# Tuning a minibinder against a bacterial ABM domain protein

The target is a bacterial ABM domain-containing protein: MSITVNLYYSGINGNARKFAEEMENSGTAAAIRNEDGNEKYEYFFPMNDPETVLLIDSWRDQNAIDAHHASPMMTTIAHLRNKYDLHMKVERYVSDTVEVPSSDVKFIRE

The starting design is an 85-residue minibinder: GLKPPSPSLQALLNVLREVAEFLKKEGFHRLAFFMEKYIENLIAHFQKKHTEESEKFYEKQAKKYEKKFTGSKESALEVVVDIFY

A model of the two together, with the target as the first chain:
């Protein structure tokens, strides 16, 4: 089952946005998206909270997450996070991969 | 040749190695492996790049994990969670 982790990074003086921008501009985010089993690695900005960014981080399974955790990428992420002095909140979800109820299919666009 | 770790990096490595050894003894071999890889990657990064920012990072992390790890299973797992997110 896919695993999605929502990571809320909060800081001051725009540091959370700067962190997300550096993750993108350094190519770090792109490298993570190219890791085997990564399904999503996207930053979002809350409309009414300029000091928080949301990372939606999805993986095929726990083995894919484990490979990510064993990689030198974790050192790069740790340095960037520490550089911007961020606070983090984590929410972990397992995908409900059971079939979409037939009554809901008509509302789903591909 | 490899340069010896700076004092701040050595302090960080010491506490991370203590956590890794504790995890092995408690049977958390998978988590111990991740911690050991993180240690290896910190050393490799230090060999390639050594800046004032890096030293501040090592010092800050060492102090955080020296305080957080109390030799219990719960505290070891808290260190793991903090690193791998």

The site is mostly a helical stretch of the target running from Q62 to N82, together with strand residues including V5, L7, Y9, M88 and V90. The binder meets it with helices 2, 3 and 4 and its final residue. Every structure and every verdict on binding here comes from computation, with no laboratory measurement behind it. Each variant is made from the best design so far and compared with it.

1. Problem: Binder Y38, on helix 2, rests against target M74. Is predicted binding diminished in the Y38V variant? Solution: Yes, greatly, so Y38 stays. No reliable bound arrangement emerges. Valine is probably too short to cover the methionine, and its branched shape suits helices poorly.

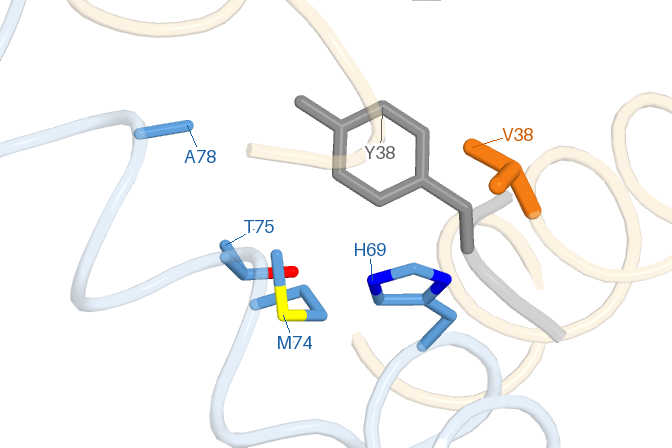
Y38V beside target H69, M74, T75 and A78, with the old side chain gray, the new one orange and target residues blue. In every panel, a dashed line is a polar contact in that particular model; the text goes by what most predictions agree on, which may be fewer bonds.

2. Problem: Y38D swaps the same ring against target M74 for a small acid. Does it help, hurt or leave predicted binding alone? Solution: It hurts, and is dropped. The binder's placement becomes uncertain, plausibly because a charged group is a poor partner for greasy methionine.

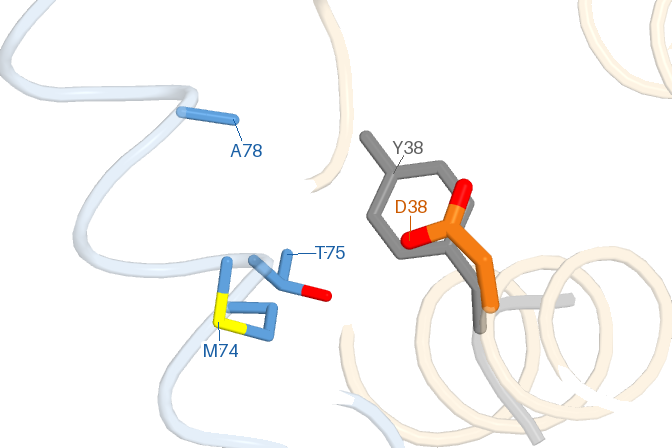
Y38D with target M74, T75 and A78.

3. Problem: Binder F34, on helix 2, lies against target D66 and A70. In which direction, if any, does F34L move modelled binding? Solution: Upward, and the mutation is carried forward. Leucine keeps both contacts and adds target H69, while binder N41 gains a hydrogen bond to the backbone of target A70. The smaller side chain may let the helix settle more snugly.

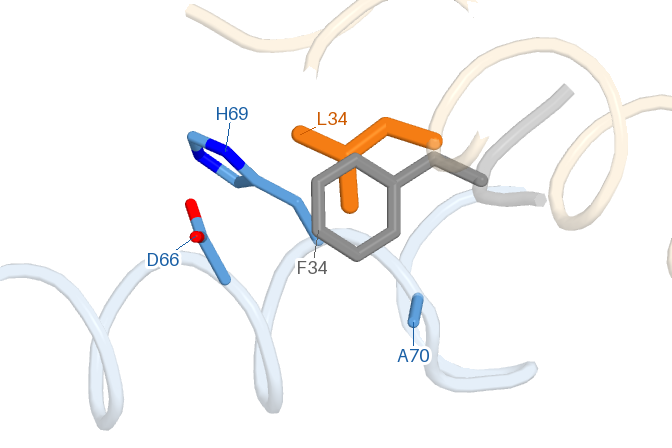
F34L with target D66, H69 and A70.

4. Problem: Binder Y38 now touches target T75 as well as M74. Would Y38P be expected to mature affinity? Solution: No, it sharply erodes predicted affinity and is discarded. The model finds no convincing complex. Proline removes the ring and lacks the backbone hydrogen a helix relies on, so it may also distort helix 2.

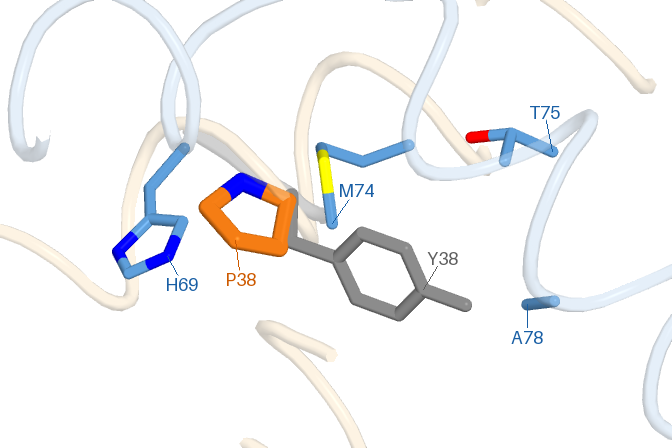
Y38P near target H69, M74, T75 and A78.

5. Problem: Binder H45, on helix 2, only grazes target T75 and H79. What is the net effect of H45D? Solution: A net gain in predicted binding, so D45 is kept. Aspartate forms a hydrogen bond with target T75. A short acceptor suits threonine's hydroxyl, and a definite polar contact is probably worth more than a glancing one.

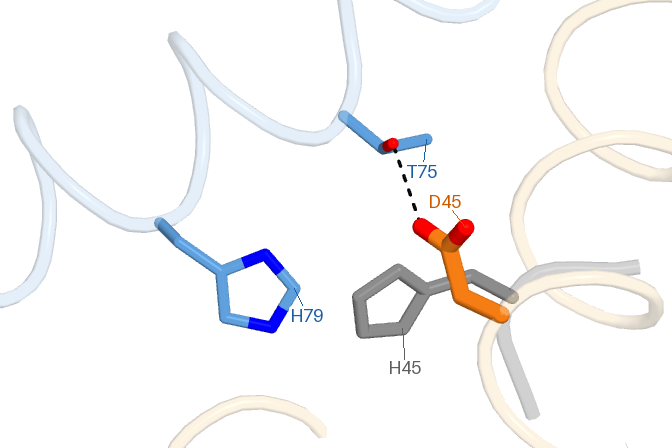
H45D with target T75 and H79.

6. Problem: Binder I83, on helix 4, brushes target M74 and R81. Does I83R diminish computed binding? Solution: Yes, severely, and I83 stays. The variant has no dependable docked position. Arginine may be repelled by target R81, or isoleucine may support the binder's own fold; its light target contacts alone do not explain so large a loss.

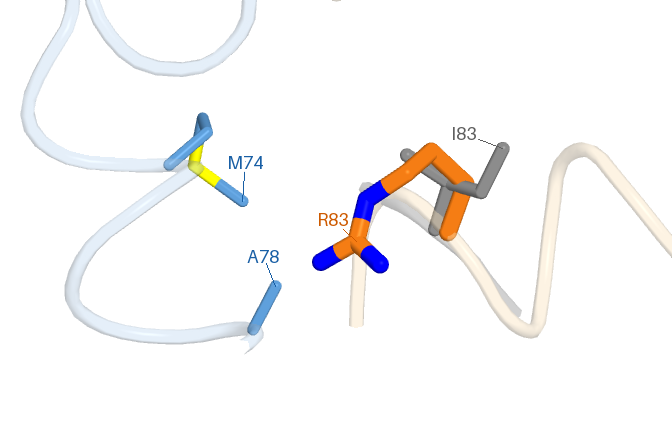
I83R near target M74 and A78.

7. Problem: Binder L34 sits against target H69 and A70 in the best design so far. How does L34R rate: helpful, harmful or neutral? Solution: Harmful to predicted binding, so leucine remains. Arginine does form a salt bridge with target D66, and both touches and hydrogen bonds to target H69. Those links may not repay the cost of stripping water from a long, charged side chain and losing the contact with target A70.

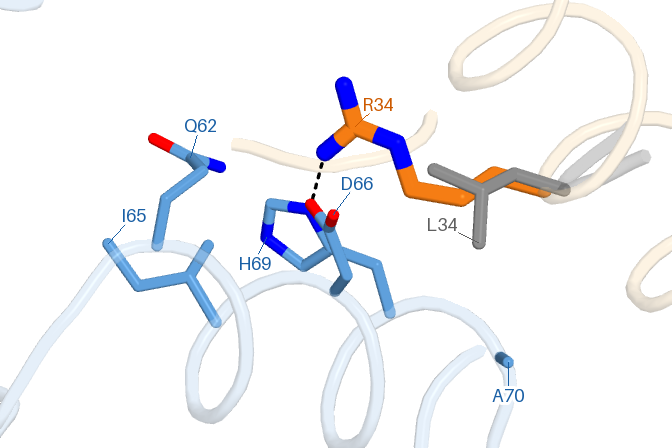
L34R among target Q62, I65, D66, H69 and A70.

8. Problem: Y38F removes the hydroxyl from the binder ring that meets target M74 and T75. Which way does predicted binding move? Solution: Neither way, and Y38 is retained. Phenylalanine keeps both contacts and adds target A78, while binder Q61 loses its hydrogen bond to target N82. Alongside the valine, aspartate and proline results, this suggests that the ring matters more than the hydroxyl.

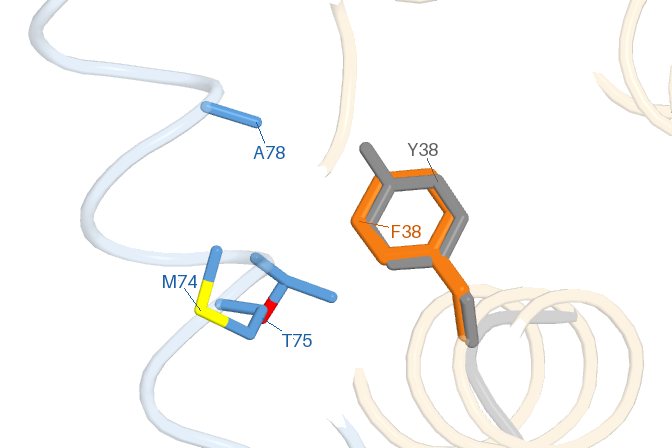
Y38F with target M74, T75 and A78.

9. Problem: Binder F28 lies in a loop and makes no lasting contact with the target. Would F28L count as affinity-maturing? Solution: No, predicted affinity stays flat, and the mutation is left out. Leucine does not engage the target either, which probably explains the indifference.

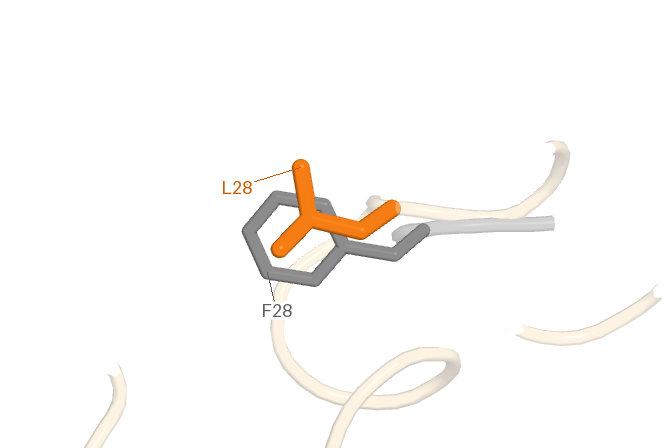
F28L, with no target residue near enough to show.

10. Problem: Binder N41, on helix 2, hydrogen bonds to the backbone of target A70 and S71 and leans on P72. What net effect does N41F have? Solution: A large net loss in modelled binding, so it is not adopted. No trustworthy complex results. Phenylalanine's side chain cannot supply those hydrogen bonds, and its bulk may crowd the target backbone.

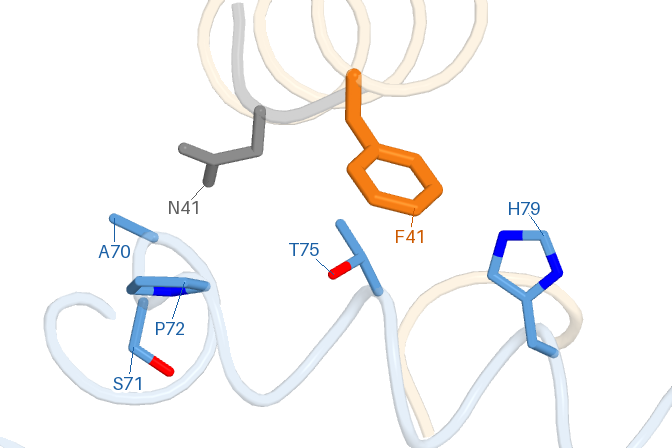
N41F near target A70, S71, P72, T75 and H79.

11. Problem: Binder F84, on helix 4, nestles against target H69 and M74, and its backbone hydrogen bonds to that histidine. Is predicted binding diminished by F84Y? Solution: Yes, and F84 stays. Tyrosine touches the same pair but loses the hydrogen bond, although the backbone of binder I83 gains one to target R81. Accommodating the extra hydroxyl may shift this end of the binder.

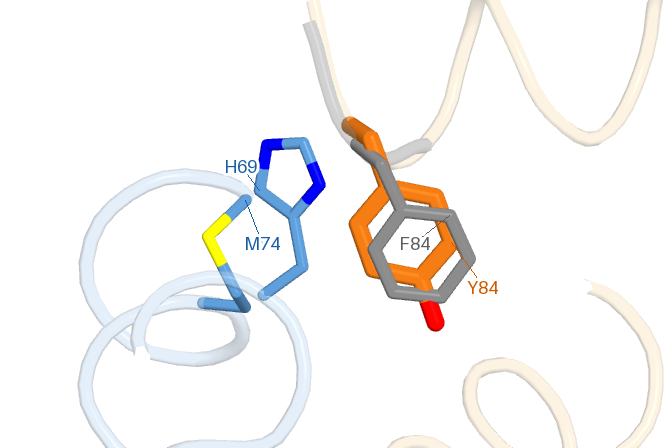
F84Y with target H69 and M74.

12. Problem: N41H replaces the binder asparagine that bonds to the backbone of target A70 and S71 and touches P72. Does it help, hurt or do neither? Solution: It helps predicted binding and joins the best design so far. Histidine keeps the hydrogen bond to target A70 and lies against S71 and P72, giving up the bond to S71. It seems to offer a ring's packing surface while retaining the donor that phenylalanine lacks.

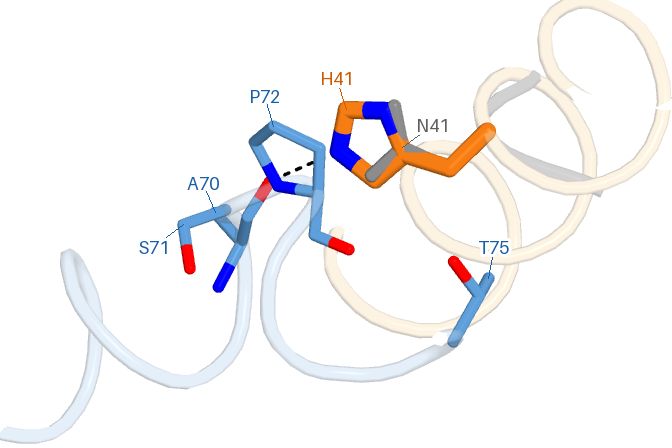
N41H with target A70, S71, P72 and T75.

13. Problem: Binder K37, on helix 2, contacts target A70. In what direction does K37I shift computed binding? Solution: There is no clear shift, and K37 remains. Isoleucine touches the same alanine, while binder Y85 loses contact with target V90. Either side chain can offer carbon atoms to alanine's methyl group, so the charge appears dispensable.

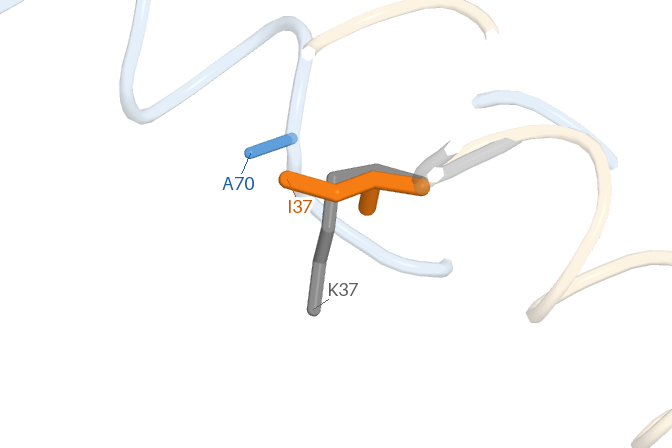
K37I beside target A70.

14. Problem: Binder E18, on helix 1, has no consistent partner on the target. Is E18A an affinity-maturing mutation? Solution: No, modelled affinity is about level, and E18 stays. Alanine also makes no regular contact, as expected away from the interface. Binder Y85 loses its contact with target M88, at no evident cost.

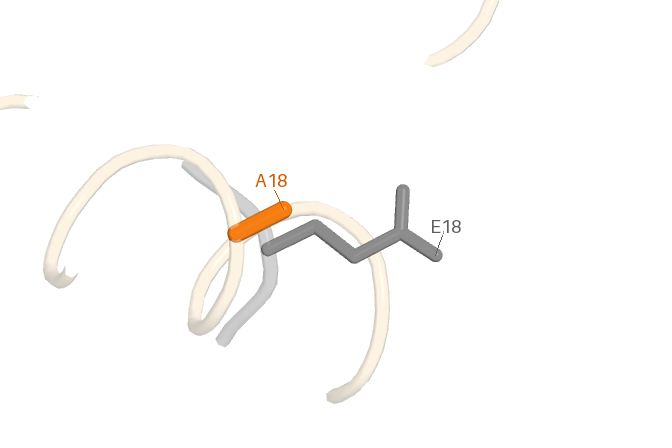
E18A, with no target residue within drawing distance.

15. Problem: Binder F57, on helix 3, spreads across target A78, H79 and N82. What is the net result of F57K? Solution: A heavy loss in predicted binding, so F57 is retained. The binder can no longer be placed with confidence. A flexible, charged lysine probably cannot replace the broad nonpolar face that covers this part of the target helix.

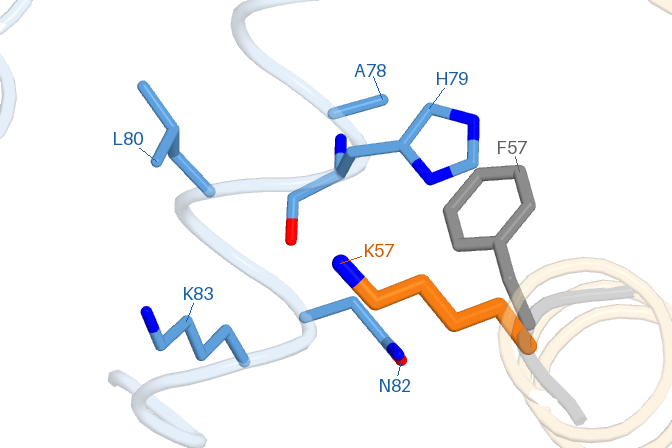
F57K laid onto the earlier design's pose, near target A78, H79, L80, N82 and K83.

16. Problem: Binder G1 begins the chain in a loop, without any stable target contact. Does G1Q diminish predicted binding? Solution: No, it is essentially unchanged, and G1 is kept. Glutamine finds no regular partner either, presumably because it lies too far from the site.

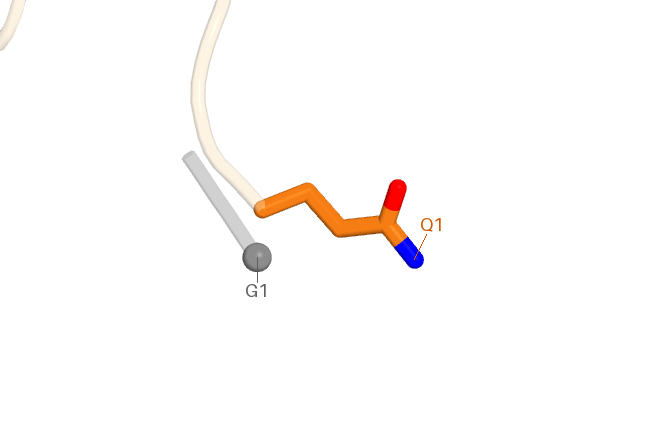
G1Q, with no target residue close enough to appear.

17. Problem: Binder Y38 still meets target M74 and T75, now with binder H41 nearby. In this setting, is Y38F helpful, harmful or neutral? Solution: Neutral for predicted binding, and tyrosine stays. Phenylalanine again touches target M74, T75 and A78, supporting the idea that either ring serves.

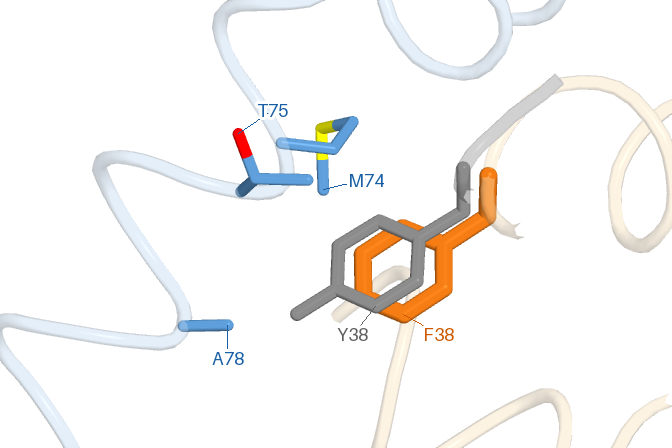
Y38F beside target M74, T75 and A78.

18. Problem: The binder's terminal Y85 fits among target V5, L7, H69, M88 and V90, and its backbone hydrogen bonds to target Y9. Which way does Y85Q send modelled binding? Solution: Steeply downward, so Y85 remains. No credible bound structure is found. Glutamine has the same backbone, but its smaller, polar side chain probably cannot fill this largely hydrophobic pocket.

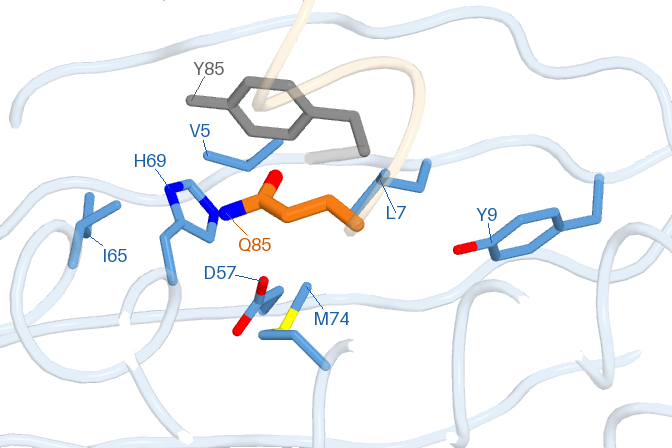
Y85Q among target V5, L7, Y9, I65, H69 and M74.

The best design overall carries F34L, N41H and H45D. Its predicted binding is far better than that of the start, and its interface is modelled with confidence.

Its sequence is: GLKPPSPSLQALLNVLREVAEFLKKEGFHRLAFLMEKYIEHLIADFQKKHTEESEKFYEKQAKKYEKKFTGSKESALEVVVDIFY

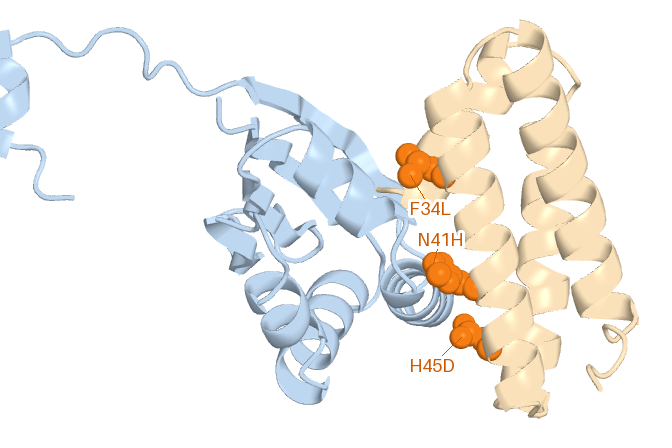
The whole final complex, with the target pale blue, the binder pale orange and the side chains of F34L, N41H and H45D as orange spheres.

For this target, the predictions favor aromatic anchors at four binder positions. Tyrosine or phenylalanine at 38 covers target M74 and T75, and phenylalanine at 57 spans target A78, H79 and N82. Phenylalanine at 84 meets target H69 and M74, while tyrosine at 85 reaches the target's hydrophobic strand residues.

Along binder helix 2, they favor a medium-sized nonpolar leucine at 34, a histidine at 41 that both packs and bonds to the target backbone, and an aspartate at 45 to pair with target T75. The final model also has salt bridges from binder R30 to target D66 and binder D82 to target R81, plus a hydrogen bond from binder Q61 to target N82, though no variant mutates these positions. The swaps tried at binder positions 1, 18, 28 and 37 matter little.

The predictions argue against giving up the ring at binder position 38, 57 or 85, placing arginine at 34 or 83, adding a hydroxyl at 84, or using a ring that cannot hydrogen bond at 41.